The binder covers a helical stretch near the N-terminus of a DUF1064 domain-containing protein from Planctomycetia, together with part of a loop near its C-terminus. The helix offers polar amides, a tryptophan and several small side chains.

Target sequence: MNATEKRFEQNVLWTLKAAGEVKSWRYEAVKFRLANNTFYTPDFMVNRADGLVEFVDVKGSGGWEQHTRIKIKVCAEQYPEFVFAGYTEARGSRNRGEFNREEF

Starting nanobody (VHH): QVQLQESGGGLVQAGGSLRLSCAASGSDFSFNPMGWYRQAPGKQREFVAISNPSGAYYAGSVKGRFTISRDNAKNTVYLQMNSLEPEDTAVYYCNVVWDNQEYWGQGTQVTVSA

Structure prediction before any mutation:
Amino acid sequence: MNATEKRFEQNVLWTLKAAGEVKSWRYEAVKFRLANNTFYTPDFMVNRADGLVEFVDVKGSGGWEQHTRIKIKVCAEQYPEFVFAGYTEARGSRNRGEFNREEF
Amino acid sequence: QVQLQESGGGLVQAGGSLRLSCAASGSDFSFNPMGWYRQAPGKQREFVAISNPSGAYYAGSVKGRFTISRDNAKNTVYLQMNSLEPEDTAVYYCNVVWDNQEYWGQGTQVTVSA
Repeated sequence: MNATEKRFEQNVLWTLKAAGEVKSWRYEAVKFRLANNTFYTPDFMVNRADGLVEFVDVKGSGGWEQHTRIKIKVCAEQYPEFVFAGYTEARGSRNRGEFNREEF
Repeated sequence: QVQLQESGGGLVQAGGSLRLSCAASGSDFSFNPMGWYRQAPGKQREFVAISNPSGAYYAGSVKGRFTISRDNAKNTVYLQMNSLEPEDTAVYYCNVVWDNQEYWGQGTQVTVSA
């Protein structure tokens, strides 16, 4: 787990759990096979309080690699029963630990 | 060693105000979630408010009456409690999440009389 993922877990997941929006989560708990020799491992599997399972990918302020974004989109279309989201850490040292959510 | 010390509790009449403080030590918590929980006699500890870099979050029962704030230079989190009601009577606990663990203070008693 890298430093950005640790800040996300600490600042987003722990906060949502405290507020009663998240029940639990697991780091790299699931690996999706998208095609032959093509896989996507979300950073977090999140058990939401509303009963939905959300898979989260976390990125620093440098943005997303194109192939990662494509894999998430493919996964979201193949598994409509799950929520797929990406969180990006805000730019600048003053905003360290702030994350912005994008749903796929 | 992470330590949390709450202060500012006491006895107040309904409709009054109190300001709780929680001084933290052992690390710089400027980018960590810090918050407040409370426990009334015979009840489970419940969430009150939390502050993190993304903002402030409140339990529905205190929203609009309580305000969480922090002074990162002093490593301190505050809870301004306005329009207090007897139902707000509880021990109030400070909390910080650091290194994927929760840390708690010893609590401060808030008593709201009719």

Residues are numbered sequentially along each chain, without an antibody numbering scheme. All structures and binding effects are computed and would need to be confirmed by experiment.

At the start, CDR1 residues F31, N32 and P33 meet target Q10, N11 and R96. In CDR2, I50, N52 and Y57 gather around target T15, while P53 lies against target G97 and E98. CDR3 residues V97 and E102 touch target W14, and framework F47 covers target A18 and A19. Each round is compared with the parent, the leading design at that point.

## Round 1

With N32→Y/S54→D, predicted binding is much weaker. In the parent, N32 hydrogen-bonds to target Q10, and S54 grazes target G97, E98 and F99. The variant cannot be placed reliably on the target. Tyrosine may be too bulky to replace the amide, or aspartate may be repelled by target E98.

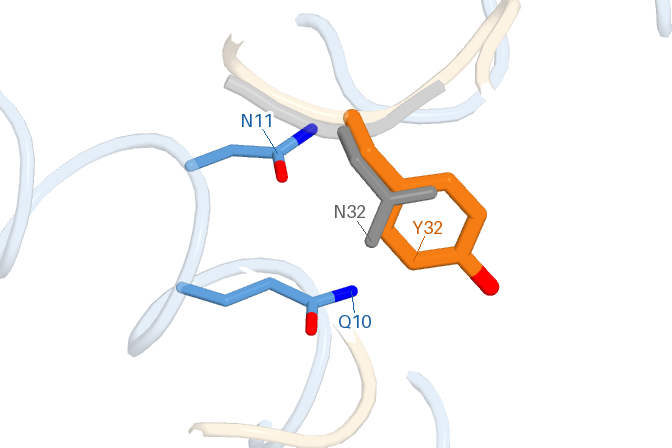
N32→Y beside target Q10 and N11, with the old side chain gray, the new one orange and target residues blue. Only one of the repeated predictions is pictured each time, with dashes for its possible hydrogen bonds; only those that persist from model to model count as bonds in the text.

## Round 2

The N32→H/E102→R variant is expected to be a much weaker binder. It replaces the hydrogen-bond partner of target Q10 with a ring and reverses a charge beside target W14. No dependable model of the complex emerges, so the cause remains open.

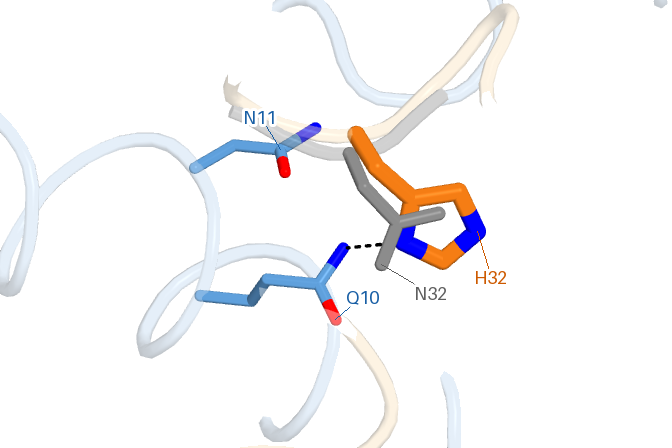
N32→H near target Q10 and N11.

## Round 3

Predicted binding is much weaker for Y57→T/V97→W. The parent rests Y57 on target T15 and V97 on target W14. The variant's position on the target is uncertain, but a second indole next to W14 may be hard to accommodate.

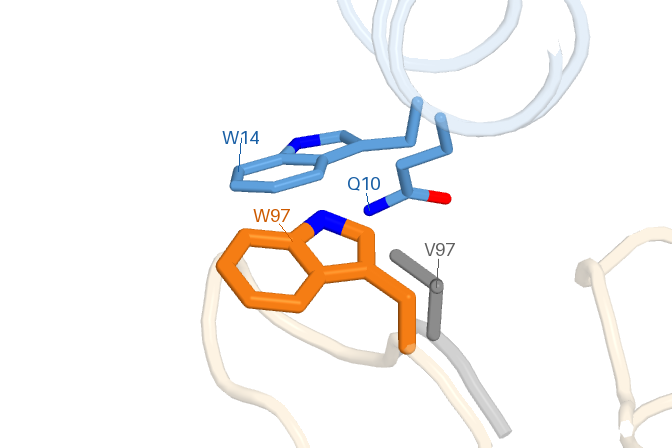
V97→W with target Q10 and W14.

## Round 4

A56→T/W98→V leaves predicted binding essentially unchanged, and the parent is retained. Binder position 56 makes no consistent contact with either side chain, and position 98 only brushes target Q10, so the tryptophan seems dispensable. Binder D99 gains a backbone hydrogen bond to target Q10 and N100 reaches target E9, without evident benefit.

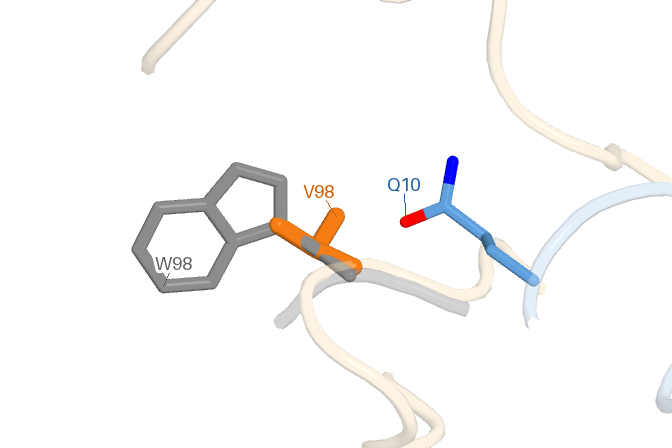
W98→V next to target Q10.

## Round 5

V97→Y/E102→Y is expected to give a much weaker binder. Both original side chains touch target W14, and no reliable arrangement is found with tyrosines in their place. Aromatic rings can stack on tryptophan, but these may crowd the site.

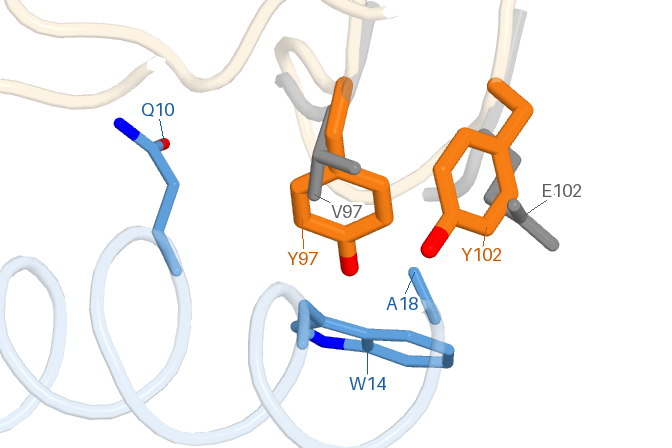
V97→Y/E102→Y with target Q10, W14 and A18.

## Round 6

For N52→S/D99→N, predicted binding is stronger, and the variant becomes the parent. Binder N52 hydrogen-bonds to target T15 and the backbone of target N11, whereas S52 simply rests against T15. Position 99 stays at the fringe of target Q10 but loses its charge. Binder Y57 now also reaches target L16 and A19, suggesting that the smaller serine lets CDR2 settle along the helix, although the two substitutions are not tested separately.

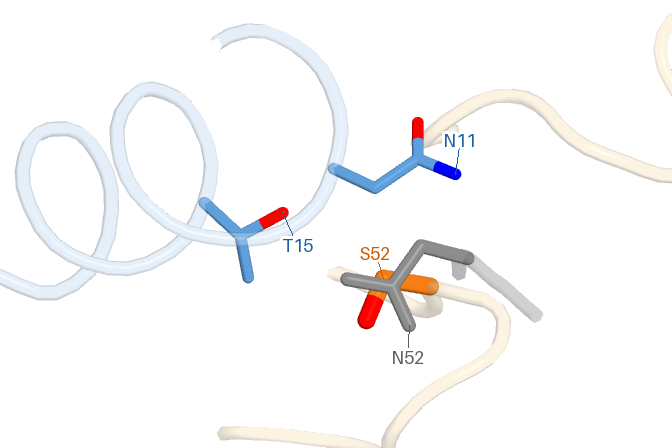
N52→S beside target N11 and T15.

## Round 7

The V97→R/W98→D variant is expected to be a stronger binder and is carried forward. R97 keeps the contact with target W14, where its long chain and guanidinium group could lie against the indole. D98, like the tryptophan before it, only skims target Q10.

The surrounding contacts also shift. Binder S52 gains a hydrogen bond to the backbone of target N11, Y57 reaches target E21, and the N99 backbone bonds to target Q10. Binder N32 loses its bond to Q10, and binder N100 and E102 release W14.

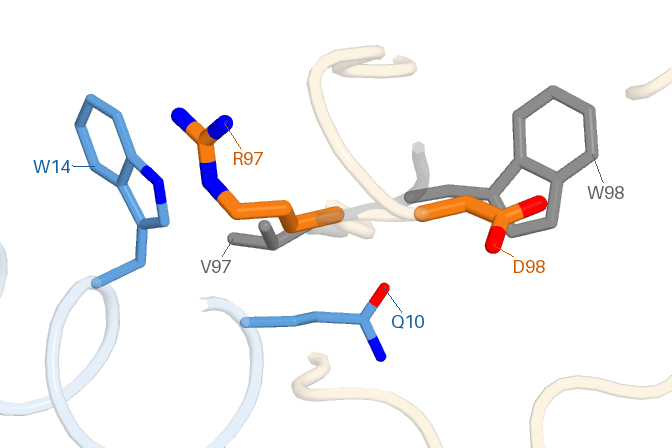
V97→R/W98→D near target Q10 and W14.

## Round 8

P53→L/N99→R makes predicted binding much weaker. Binder P53 touches target N11, G97 and E98, bridging helix and loop, while leucine keeps only the loop contacts. R99 preserves the backbone bond to target Q10. The lost N11 contact or the loss of proline's rigidity may matter, though the arginine could also contribute.

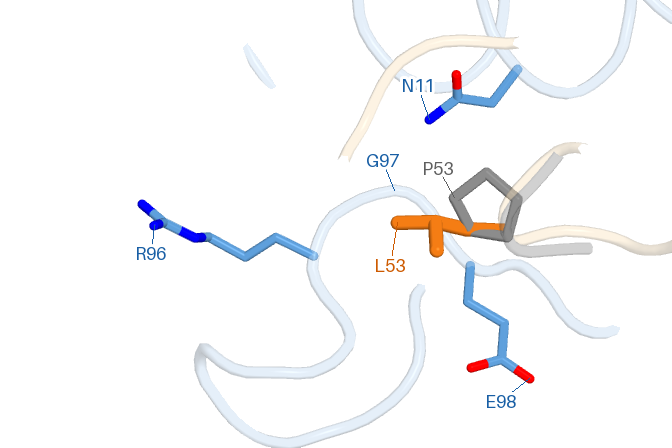
P53→L among target N11, R96, G97 and E98.

## Round 9

A much weaker binder is expected from I50→F/P53→N/N99→L. The substitutions put a large ring where isoleucine meets target T15, remove the bridging proline, and place a hydrophobic side chain near polar target Q10. The complex is too uncertain to tell these effects apart.

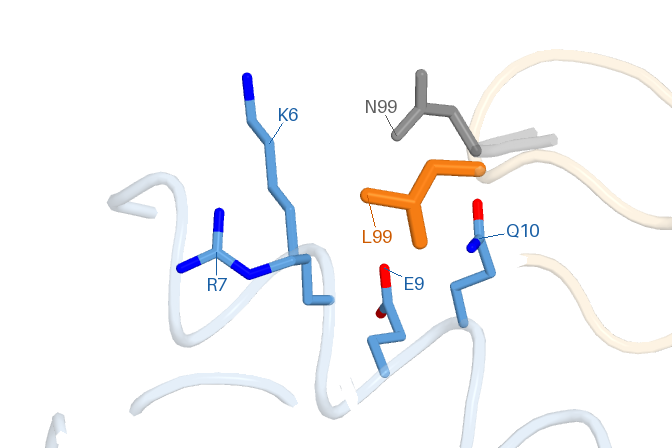
N99→L, overlaid on the parent's pose, with target K6, R7, E9 and Q10.

## Round 10

With I50→L/Y57→H/N99→T, predicted binding is much weaker. L50 still touches target T15, and T99 keeps the backbone bond to target Q10. H57 retains target T15 and A19 but lacks tyrosine's reach to target L16 and E21, and binder S52 loses its bond to target N11. A looser hold of CDR2 on the helix is a plausible explanation.

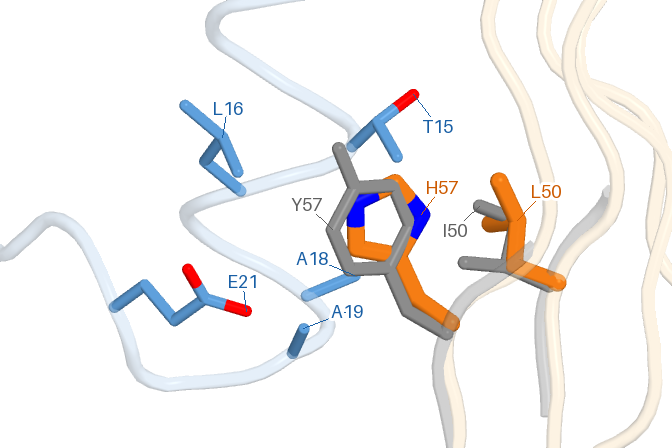
Y57→H/I50→L with target T15, L16, A18, A19 and E21.

## Round 11

The F31→V/I50→S/Y57→E variant is expected to be a much weaker binder, and its placement on the target is unresolved. In the parent, F31 lies against target R94 and R96, while I50 and Y57 cover target T15. The replacements remove much of this nonpolar surface and may bring a negative charge close to target E21.

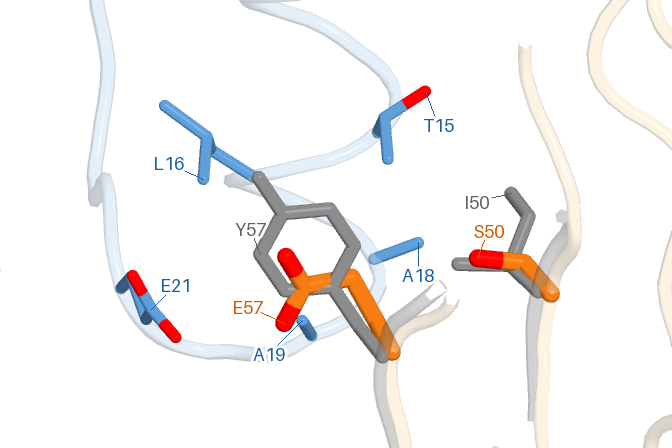
Y57→E/I50→S, superposed on the parent's pose, with target T15, L16, A18, A19 and E21.

## Round 12

Predicted binding is stronger with G55→K/A56→T/Y57→V, which becomes the new parent. Where glycine makes no lasting contact, K55 lies against target L16, presumably through its methylene groups. V57 keeps target T15 and A19 while giving up L16 and E21, and T56 stays off the interface. Binder F31 gains a backbone bond to target Q10 and S52 rests against target N11, while P53 leaves target E98. Lysine appears to take over the coverage of L16, which may be why a smaller residue at 57 is acceptable here.

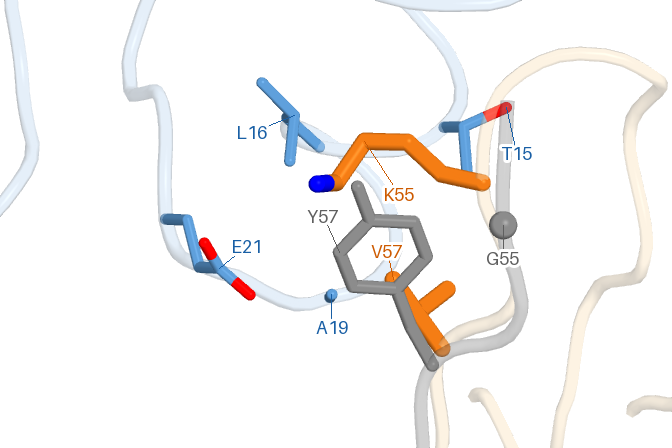
Y57→V/G55→K beside target T15, L16, A19 and E21.

## Round 13

S52→R/K55→I is expected to yield a much weaker binder. In the parent, S52 sits close enough to bond to the backbone of target N11, and K55 touches target L16. No trustworthy complex is obtained. Arginine may be too large for the space that serine or asparagine occupies, though the branched isoleucine may also fit poorly.

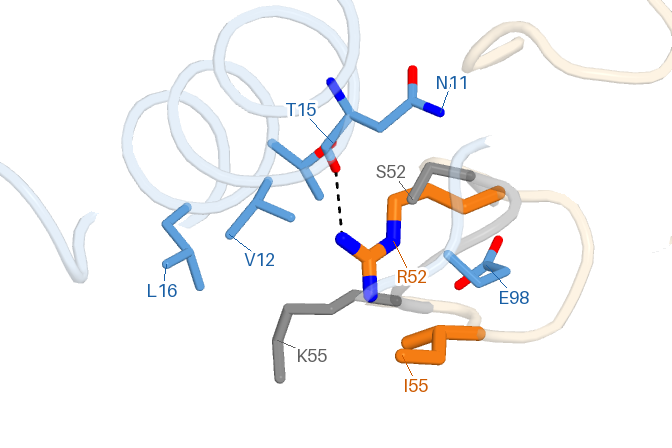
S52→R/K55→I with target N11, V12, T15, L16 and E98.

## Round 14

For N32→R/R97→F, predicted binding is much weaker. R32 hydrogen-bonds to target Q10, which the parent's N32 only grazes. However, the parent's R97 spans target Q10 and W14, and F97 touches W14 alone. Binder F31 loses its bond to Q10 and V57 leaves target T15. New contacts from binder S52 to T15 and from P53 to target E98 apparently do not compensate.

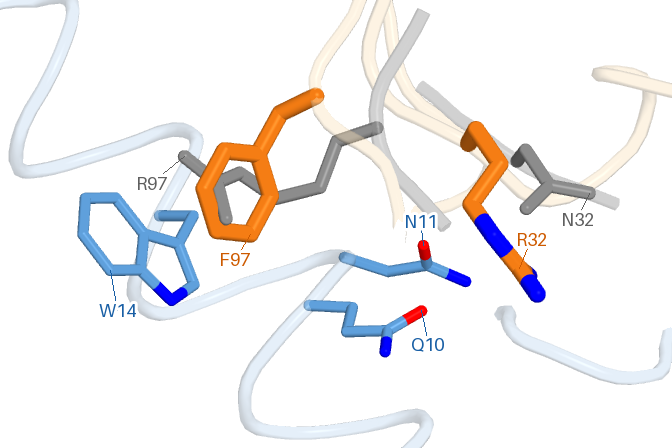
R97→F/N32→R near target Q10, N11 and W14.

## Round 15

The P53→H/R97→I variant is expected to be a much weaker binder. H53 bonds to the backbone of target R94 and R96 and touches target N95 and G97, but gives up target N11. I97 keeps target W14 without Q10. Despite new bonds from binder S52 to target T15 and from N100 to target E9, binder F31, S52 and V57 each lose a helix contact. Extra bonds to the loop seem a poor exchange for the parent's fit on the helix.

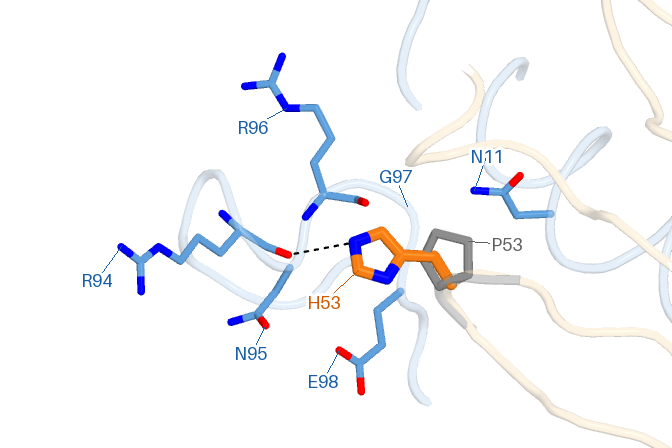
P53→H with target N11, R94, N95, R96, G97 and E98.

## Round 16

Predicted binding is about the same after I50→N/K55→L/R97→H, and the parent stays. N50 still touches target T15, and L55 covers target V12 and T15 as well as L16, suggesting that position 55 need not be charged. H97, like arginine, reaches both target Q10 and W14, and it hydrogen-bonds to the latter. Binder P33 and E102 also engage W14. These added contacts bring no net gain, and the substitutions may offset one another.

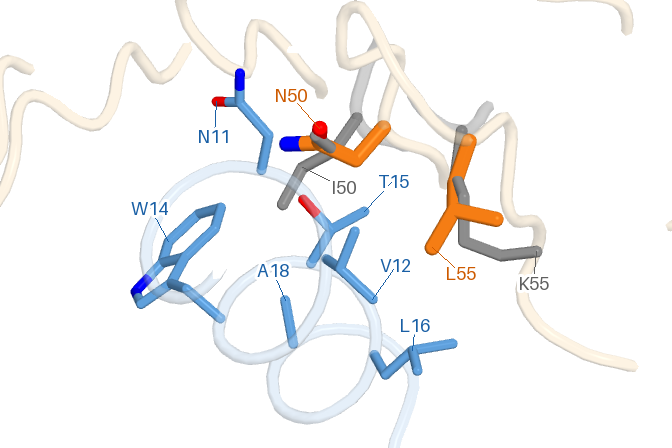
K55→L/I50→N among target N11, V12, W14, T15, L16 and A18.

## Round 17

I50→P/S54→T/N99→K is expected to be a weaker binder. P50 touches target A18 and A19 instead of T15. The parent's S54 touches target N11 and bonds to the backbone of target F99. T54 keeps that bond, adds one to the backbone of target G97 and rests against target V12 and F99, but leaves N11. K99 retains the backbone bond to target Q10, while binder F31 loses its own and P53 shifts from target N11 and G97 to E98. Reduced contact around N11 may account for the result.

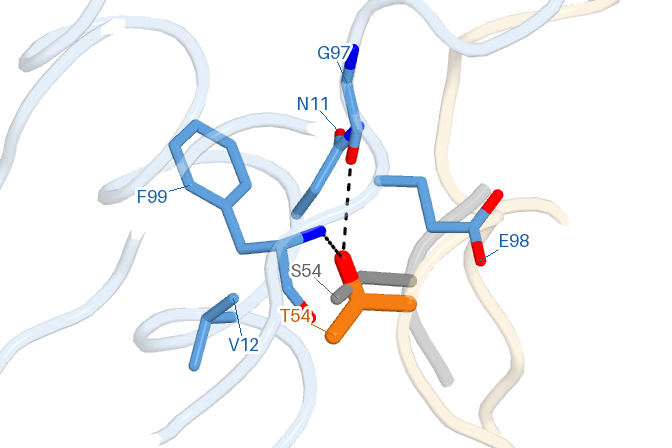
S54→T beside target N11, V12, G97, E98 and F99.

## Round 18

With P53→V/R97→S/N99→T, predicted binding is much weaker, and no binding geometry can be assigned with confidence. The proline against target N11 and G97 is gone, and serine is probably too short to span target Q10 and W14. The effect of T99, at a position that bonds to Q10 through its backbone, is unknown.

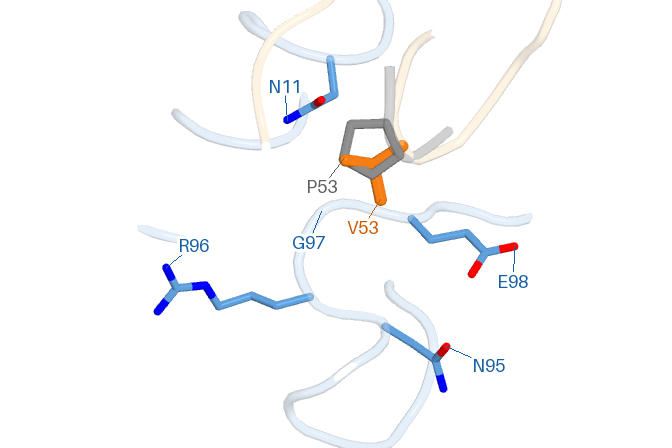
P53→V with target N11, N95, R96, G97 and E98.

## Round 19

The R97→V/D98→Y variant is expected to be a much weaker binder. Restoring valine keeps target W14 but loses target Q10, and Y98 remains as peripheral to Q10 as aspartate. Binder S52 shifts from resting on target N11 to T15, and V57 loses T15, although N100 gains a bond to W14 and P53 reaches target E98. As with phenylalanine and isoleucine at 97, touching W14 alone seems insufficient in this parent.

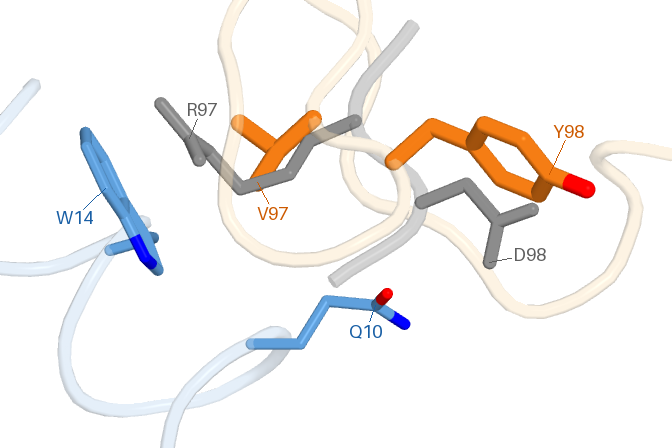
R97→V/D98→Y near target Q10 and W14.

## The resulting design and the target's preferences

The best design comes from round 12 and carries N52→S/G55→K/A56→T/Y57→V/V97→R/W98→D/D99→N. Its predicted binding is much stronger than that of the starting nanobody, and its interface is modelled with confidence.

Final sequence: QVQLQESGGGLVQAGGSLRLSCAASGSDFSFNPMGWYRQAPGKQREFVAISSPSKTVYAGSVKGRFTISRDNAKNTVYLQMNSLEPEDTAVYYCNVRDNNQEYWGQGTQVTVSA

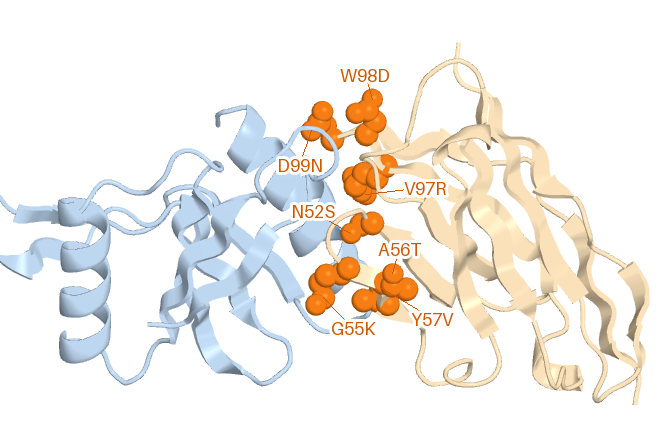
The whole final complex, with the target pale blue, the binder pale orange and side chains that differ from the start as orange spheres.

Because substitutions are always combined, preferences at single positions are inferences. The predictions favor a binder that follows the target helix from Q10 to A19. At the polar end, binder F31 and N99 supply backbone hydrogen bonds, and P33 lies against target Q10 and N11. Binder position 97 does best with a side chain that is polar and reaches both target Q10 and W14, namely arginine or possibly histidine.

Around target N11, the predictions favor compact residues: serine at binder 52, proline at 53 and serine at 54. Farther along, they favor aliphatic contact, with I50 on target T15, lysine or leucine at 55 on target L16, and V57 on target T15 and A19. Framework F47 covers target A18 and A19. Binder positions 56 and 98 make little contact and appear more permissive.

The predictions argue against replacing binder P53 or N99, enlarging N32, putting arginine at 52, or using hydrophobic or very short side chains at 97. They also disfavor trading contacts on the helix for additional hydrogen bonds to the target's loop.